# A nanobody interface on an HTH gntR-type domain-containing protein

An arginine projecting from a target helix meets the nanobody's CDR3 through charge pairing, packing and backbone hydrogen bonds. It lies in a largely helical, glutamate-rich site on an HTH gntR-type domain-containing protein from Micrococcales. All structures and binding outcomes here are computed, not measured.

Target sequence: MTQTVQRGESLGAQVARVLRQRIVRGELAAGSRITEEALAEEFSVSRGPIRDALVQLSFEKLVEVQRPRGVYIVGLAPDDVDQLYSLRGALEQLALARAMRVEDDDRWAPMAAAVERMGAAADAGDHAAFVAADLEFHSQIYVLADHARLEGAWHQYLPTFAALLEVTINHDEDLHESSGDHVTLMRVMREGTPEAAAEVLAAHLDGARARMLSEISGRG

Starting nanobody (VHH) sequence: EVQLLESGGGEVQPGGSLRLSCAASGFTLSRYQMSWYRQAPGKQREWVSVINHSGNTFYAESVKGRFTISRDNAKNTLYLQMSSLRAEDTAVYYCARDELQEGGILTASWGQGTLVTVKP

Folding the sequences together gives this model.
Amino acid sequence: MTQTVQRGESLGAQVARVLRQRIVRGELAAGSRITEEALAEEFSVSRGPIRDALVQLSFEKLVEVQRPRGVYIVGLAPDDVDQLYSLRGALEQLALARAMRVEDDDRWAPMAAAVERMGAAADAGDHAAFVAADLEFHSQIYVLADHARLEGAWHQYLPTFAALLEVTINHDEDLHESSGDHVTLMRVMREGTPEAAAEVLAAHLDGARARMLSEISGRG
Amino acid sequence: EVQLLESGGGEVQPGGSLRLSCAASGFTLSRYQMSWYRQAPGKQREWVSVINHSGNTFYAESVKGRFTISRDNAKNTLYLQMSSLRAEDTAVYYCARDELQEGGILTASWGQGTLVTVKP
């Protein structure tokens, strides 16, 4: 593990994160055009990191790159949210089913730590810390699944879901409800049945989807 | 102090119904995730149902469709409505306030339990 990965996110990843947030928040209108040159000037970086960011955002279907050097904002429509959450649901249900086969309590410790951090963030009203812990919680489901291709697929979509969560969590007045939902899921994964855990996860993800759809329709 | 008092247990024939109650004192029940657990003779205690502070409910597969968890905020009371009871539902039923201890350890505050016996 290197310290750079934790604090020194690549310039391309940093640009992508900022642009993704603007797009998800609706601050960059669908159909508007931007240029690599304007972005490079704005972020004070060379065109290399800009191209890296745009490749990632194009994969996420948030922008469309048209040659030569035209970039158009696609945005995030309600159908895109539905598709993102249905895909995540399929991936995470497979991860959940495999994770529940893990009997070693030590393997669950990172998920337990994430739940504890969510509670602490809720107590402090710290939205950024909450988002990080929430994503770590869900990432641990994939780690526990022991399925490298599944974990890889999750990592491809993780930045998109981070941006969605940041939008919806910033409108939460009380993070304790969301923290409690994760306690429910962990308890049922550890002490319940696979069928019950699958239902809890489905309801959890459907709630997240509904909140994001509400943000889009609420001119958010 | 936190206190949970279960009642409503008893003997019932197969196919019968019972409603368990859990009177809570020392805290506002609706602000917490509340669960029912049960422990059959010679077995480990097992989770039965949960109602979280959002009001969402979930059930173990073995009781789904037959049991309903609910709460009455005015009476600060948790309920478990049990129907279509079977011999394997025989157990001591426990009301629990779910808790998260330091280190992420899942624990609970427990009631004393109420016995449900479904006759063969």
């Amino acid at each position: 593990m290197t310290q750079t990965v934790q604090r020194g996110e690549s310039l391309g990843a940093q640009v992508a994160r900022v642009l993704r947030q603007r797009i998800v928040r609706g601050e960059l209108a669908a159909g508007s055009r931007i240029t690599e040159e304007a972005l490079a000037e704005e972020f004070s970086v060379s065109r290399g990191p800009i191209r890296d960011a745009l490749v990632q955002l194009s994969f996420e279907k948030l922008v469309e790159v048209q040659r030569p050097r035209g970039v158009y904002i696609v945005g995030l429509a309600p159908d895109d949210v539905d598709q993102l959450y249905s895909l995540r649901g399929a991936l995470e249900q497979l991860a959940l089913a495999r994770a529940m086969r893990v009997e070693d309590d030590d393997r669950w410790a990172p998920m337990a730590a994430a739940v504890e951090r969510m509670g602490a963030a809720a107590d402090a009203g710290d939205h950024a810390a909450f988002v990080a812990a929430d994503l770590e919680f869900h990432s641990q489901i994939y780690v526990l699944a022991d399925h490298a291709r599944l974990e890889g697929a999750w990592h491809q979509y993780l930045p998109t879901f981070a941006a969605l969560l940041e939008v919806t969590i910033n409108h939460d007045e009380d993070l304790h409800e969301s923290s409690g939902d994760h306690v429910t899921l962990m308890r049922v994964m550890r002490e319940g049945t696979p069928e019950a855990a699958a239902e809890v996860l489905a309801a959890h993800l459907d709630g997240a989807r509904a909140r994001m759809l509400s943000e889009i329709s609420g001119r958010g | 102090e936190v206190q949970l008092l279960e009642s409503g247990g008893g003997e019932v024939q197969p196919g019968g119904s019972l409603r368990l109650s859990c009177a809570a004192s020392g805290f506002t029940l609706s602000r917490y995730q509340m669960s029912w657990y049960r422990q059959a003779p010679g077995k480990q205690r097992e989770w039965v149902s949960v109602i979280n502070h959002s009001g969402n409910t979930f059930y173990a597969e073995s009781v789904k469709g037959r049991f309903t968890i609910s709460r009455d905020n005015a009476k600060n009371t948790l309920y478990l409505q049990m129907s279509s009871l079977r011999a394997e539902d025989t157990a001591v039923y426990y009301c629990a306030r779910d808790e998260l201890q330091e280190g992420g350890i899942l624990t609970a505050s427990w009631g004393q339990g109420t016995l449900v016996t479904v006759k063969p």

Numbering is sequential along each chain and follows no antibody scheme. Every change is made in the binder, on the current lead, which is initially the starting design.

## The edge of CDR3

Relative to the starting design, E102→K makes a far better predicted binder. Both side chains only graze target E116, so direct contacts do not explain the gain. Replacing a negative charge with a positive one near this glutamate plausibly improves the electrostatics. K102 is carried forward.

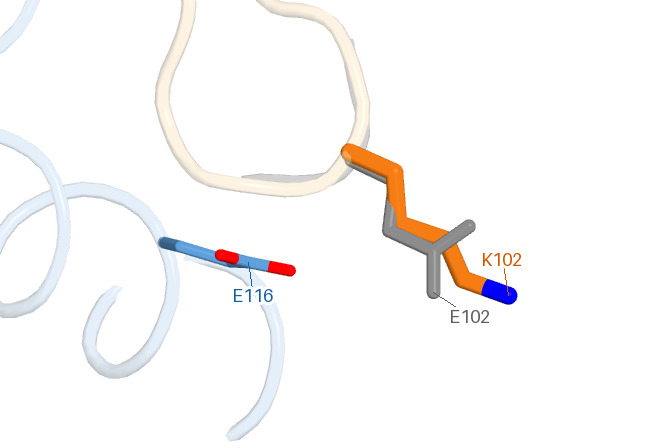
E102→K beside target E116, with the old side chain gray, the new one orange and the target residue blue. Here and below, any dashes link polar atoms that lie close in one sampled model; the discussion ignores those that don't recur across predictions.

## CDR1 and CDR2 on the helical face

The computed verdict on Q33→V/Y59→S is much weaker binding. In the current lead, Q33 in CDR1 packs against and hydrogen-bonds to target T184, while Y59 in CDR2 only brushes target A196. Valine cannot supply that hydrogen bond, a possible cause, but the variant has no reliable pose to inspect.

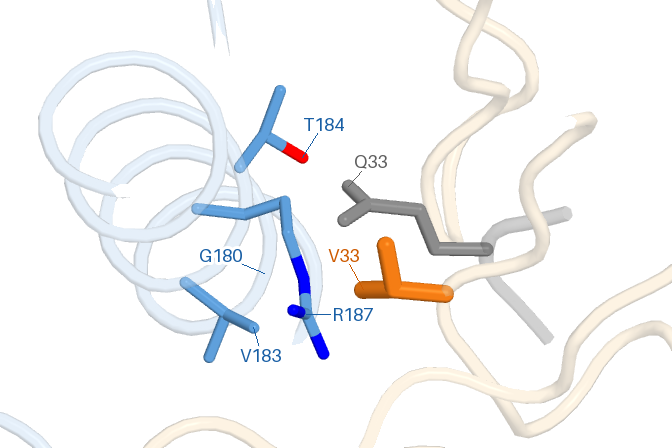
Q33→V with target G180, V183, T184 and R187.

Applied to the current lead, Q33→Y/F58→L is predicted to disfavor binding strongly. The changes replace the glutamine bonded to target T184 and the CDR2 ring lying against target T184, E199, V200 and A203. The variant cannot be placed with confidence, and either extra bulk at 33 or reduced packing at 58 could be responsible.

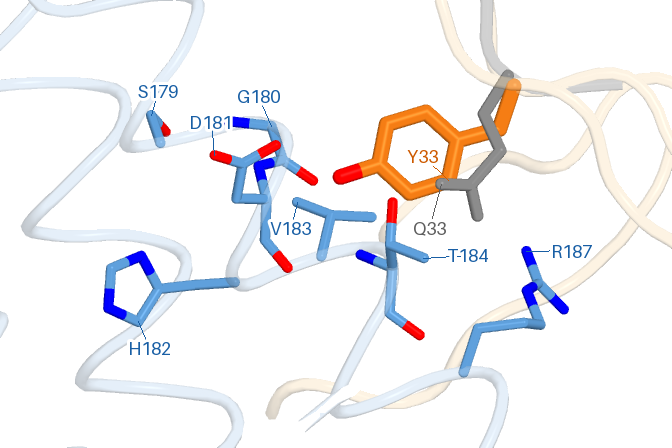
Q33→Y laid onto the earlier pose, with target residues including G180, D181 and T184.

For N52→Q/H53→T in CDR2, predicted binding increases. In the current lead, N52 rests against target T184 and H53 against target G180. The longer Q52 keeps that T184 packing and hydrogen-bonds to target D181 and T184, whereas T53 scarcely reaches target E177. Elsewhere, binder Q33 and F58 stop packing on T184, and framework E61 comes near the like-charged target E195. The new hydrogen bonds may outweigh these costs, although neither change is tested alone. Both are carried forward.

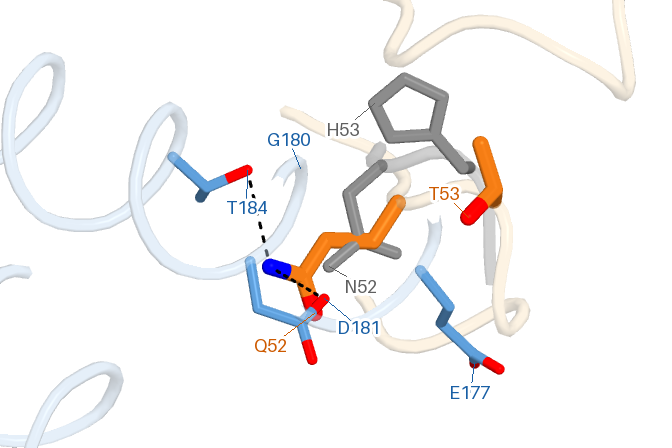
N52→Q/H53→T with target E177, G180, D181 and T184.

The Q52→L/T107→S design is expected to bind far more weakly than the current lead. Leucine still packs against target T184 but cannot form the glutamine's hydrogen bonds to D181 and T184. In CDR3, S107 retains the backbone hydrogen bond to target R187, which makes position 52 the likelier cause.

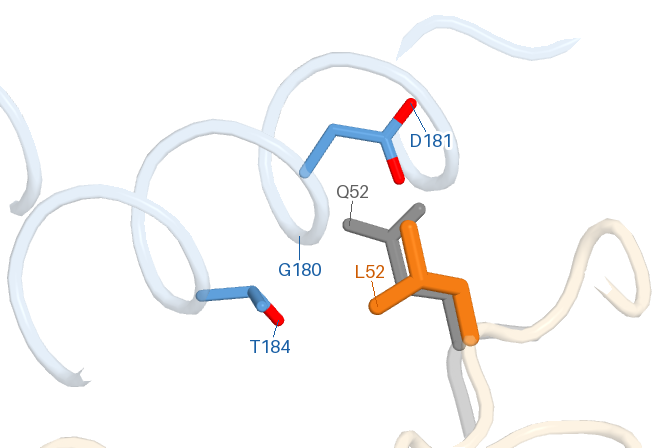
Q52→L with target G180, D181 and T184.

Q52→S/T107→W yields a much poorer predicted binder. Serine keeps the hydrogen bond to target D181 and the packing on T184, but loses the hydrogen bond to T184. W107 preserves the backbone bond to target R187. Other contacts rearrange, with binder S54 gaining a bond to D181. Serine's short reach or tryptophan's bulk may account for the loss.

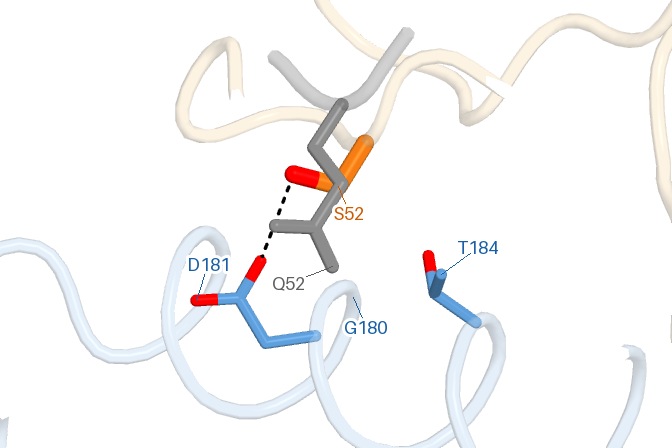
Q52→S with target G180, D181 and T184.

## The central arginine and its flanking surfaces

With E99→W/Q101→H in CDR3, modelled binding worsens sharply. E99 hydrogen-bonds through its backbone to target R187, whereas W99 finds no stable contact. Position 101, previously without a steady partner, only grazes target A112. Binder T107 also loses its backbone bond to R187, suggesting that the loop sits less well around the arginine.

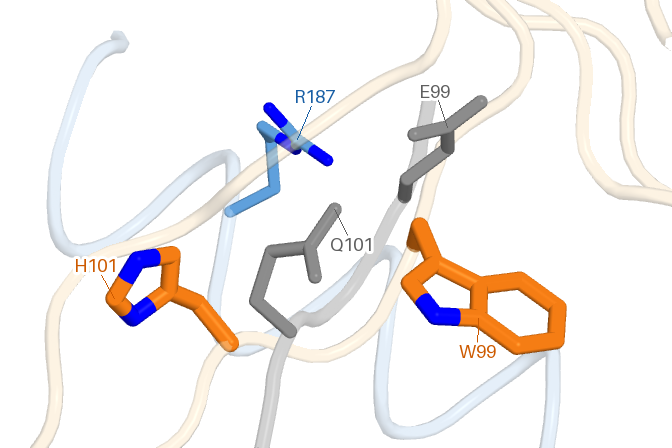
E99→W/Q101→H with target R187.

Q33→Y/T107→S heavily disfavors binding in the prediction. In the current lead, Q33 packs against target G180 and hydrogen-bonds to its backbone and to T184, while the T107 backbone engages target R187. No dependable pose emerges for the variant. A tyrosine ring may be too large to sit so close to the helix.

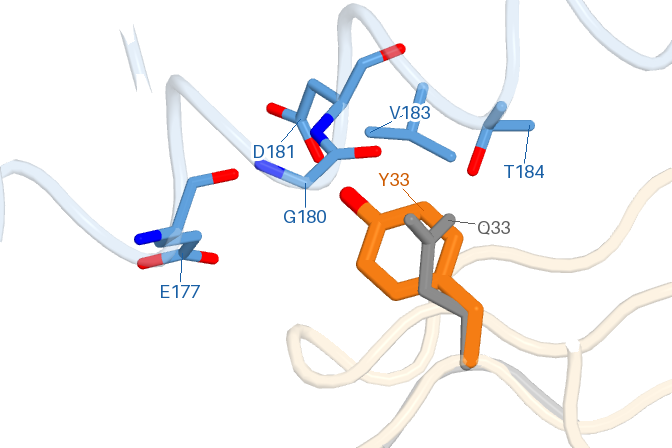
Q33→Y laid onto the earlier pose, with target E177, G180, D181, V183 and T184.

F58→K/Y59→W brings a large decrease in computed binding. The F58 ring covers target E199, V200 and A203, but K58 instead forms a salt bridge with target D181 in a shifted pose. W59 loses the tyrosine's faint contact with target A196. Framework W47 moves from target G192 and A196 to T184 and V200, and framework Y37 trades its hydrogen bond to target E191 for packing on R187. The new charge pair apparently cannot replace the original packing.

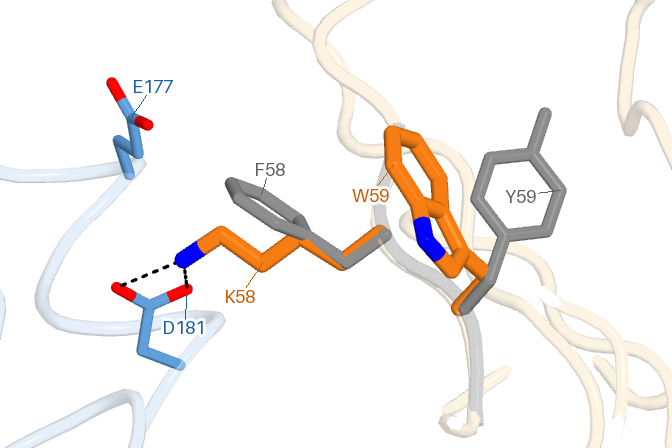
F58→K/Y59→W with target E177 and D181, the old binder laid onto the new pose.

The Q33→Y/E99→D design is predicted to bind much more weakly than the current lead. It alters both the glutamine contacting target G180 and T184 and a residue whose backbone binds target R187. Its pose is uncertain, as in every design containing Y33. This points to the tyrosine, though that change never appears alone.

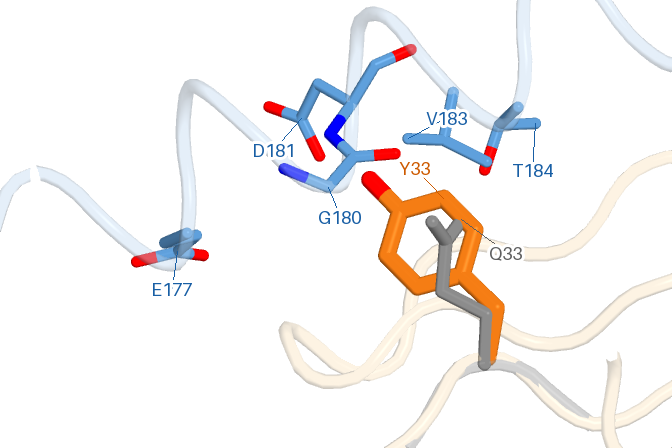
Q33→Y superimposed on the earlier pose, with target residues including G180 and T184.

E99→Y alone makes a poorer predicted binder. The backbone hydrogen bond to target R187 gives way to glancing contacts with V183 and R187. Binder Y37 loses its bond to target E191, and binder E61 leaves target E195. The ring seems to offer too little in return for the lost hydrogen bonds.

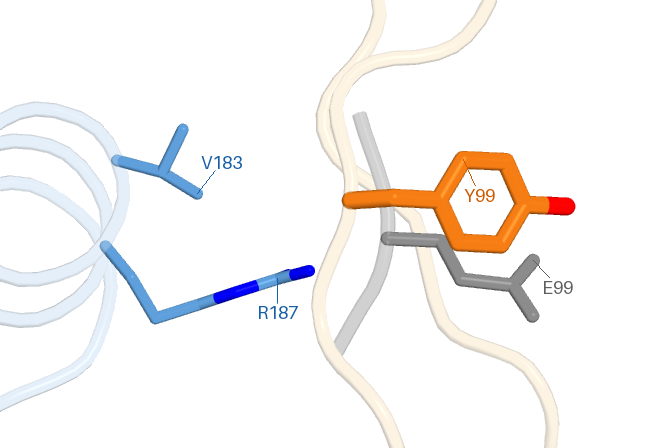
E99→Y with target V183 and R187.

## CDR3 backbone contacts and interface packing

The computed verdict on Q52→L/G103→P is greatly worsened binding. Leucine removes the amide that bonds to target D181 and T184. In CDR3, G103 makes a backbone hydrogen bond to target E116, and proline both restricts the backbone and lacks an amide hydrogen. Either change could be costly, but the pose is too uncertain to tell.

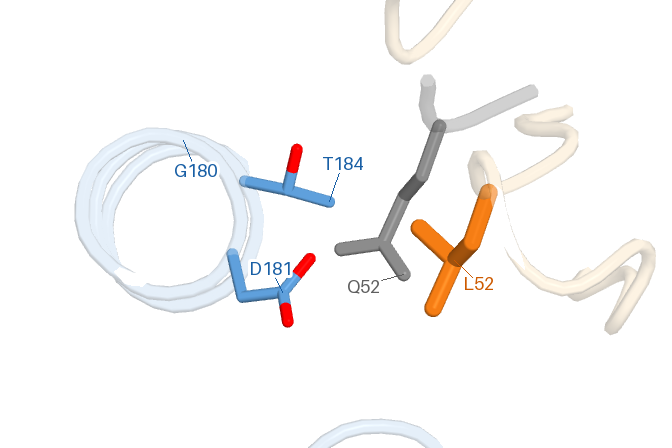
Q52→L beside target G180, D181 and T184.

Applied alone, T107→S is predicted to be about neutral for binding. The backbone hydrogen bond to target R187 persists, so the threonine methyl group appears dispensable. By inference, Q52→L and Q33→Y drive the losses in their earlier pairings with this change. The current lead keeps T107.

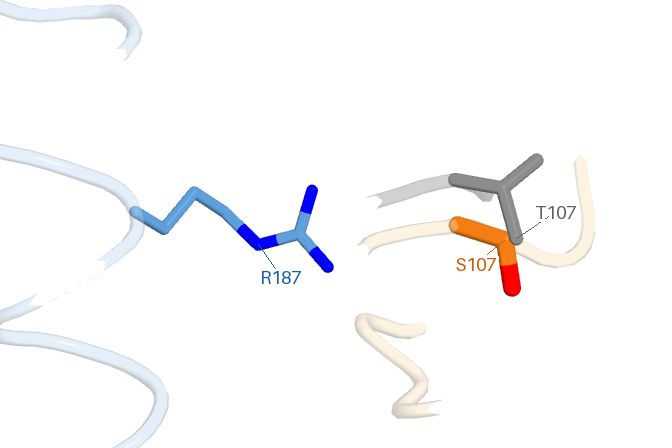
T107→S with target R187.

For E99→Y/L100→I, predicted binding increases. L100 packs against target V115, and the β-branched I100 extends this contact to E116. Y99 gives up the backbone bond to target R187 and only brushes V183. Binder Y37 and T53 gain packing on target R187 and E177, respectively, while binder Q33 and Y37 lose their hydrogen bonds to target T184 and E191. Since E99→Y alone is unfavorable, the gain appears to depend on isoleucine, at least alongside Y99. Both changes are carried forward.

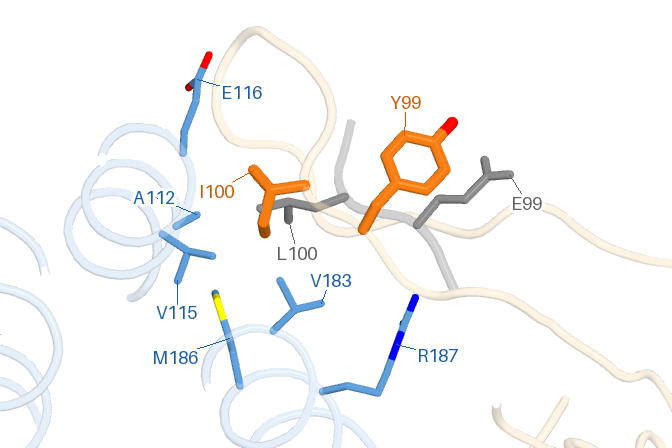
E99→Y/L100→I with target A112, V115, E116, V183, M186 and R187.

The F58→Y/L106→Y design is expected to bind far more weakly than the current lead. F58 lies against target E199, V200 and A203, and L106 in CDR3 against target M186 and R187. The variant gives no trustworthy pose. An added hydroxyl at 58 or a larger ring at 106 may fit these surfaces poorly.

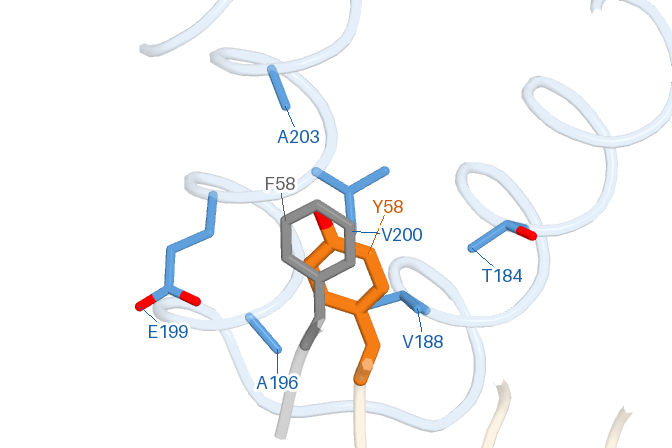
F58→Y with target T184, V188, A196, E199, V200 and A203.

G103→N/T107→F makes a much poorer predicted binder. N103 loses the glycine's backbone hydrogen bond to target E116, and F107 retains only a glancing contact with target R187 in place of its backbone bond. The packing gained by binder Y37 and T53 also disappears. Larger side chains may displace the CDR3 backbone, but their separate effects are unresolved.

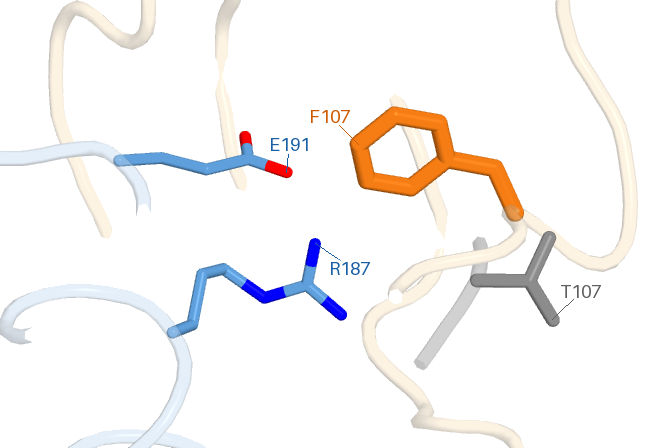
T107→F with target R187 and E191.

## The whole interface

The best design of the series carries N52→Q/H53→T/E99→Y/L100→I/E102→K. It is predicted to bind far better than the starting design, and its interface is modelled with confidence.

Final sequence: EVQLLESGGGEVQPGGSLRLSCAASGFTLSRYQMSWYRQAPGKQREWVSVIQTSGNTFYAESVKGRFTISRDNAKNTLYLQMSSLRAEDTAVYYCARDYIQKGGILTASWGQGTLVTVKP

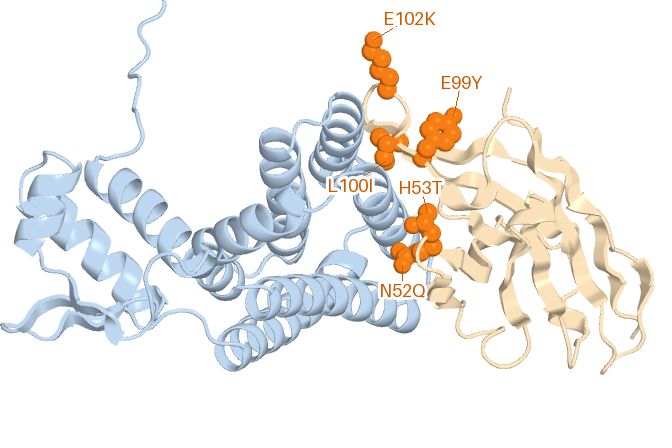
The final complex, with the target pale blue, the binder pale orange and side chains that differ from the start shown as orange spheres.

The predictions favor a binder that surrounds target R187, using a salt bridge from D98, packing from Y37 and L106, and the backbone of a small residue, threonine or serine, at 107. Near target V115 and E116, they favor isoleucine at 100 (tested only with Y99), lysine over glutamate at 102, and backbone hydrogen bonds from glycines at 103 and 104. Along target E177 to T184, they favor glutamines at 33 and 52, accompanied by T53, while phenylalanine at 58 covers target E199, V200 and A203. Framework W47 adds hydrophobic packing and K64 pairs with target E199, although these positions, like Y37, D98 and G104, are never varied.

The predictions disfavor designs with valine or tyrosine at 33, leucine or serine at 52, replacements for F58 or G103, tryptophan at 99, or aromatic residues at 106 or 107. These cautions come from paired changes, so the contribution of each position remains an inference.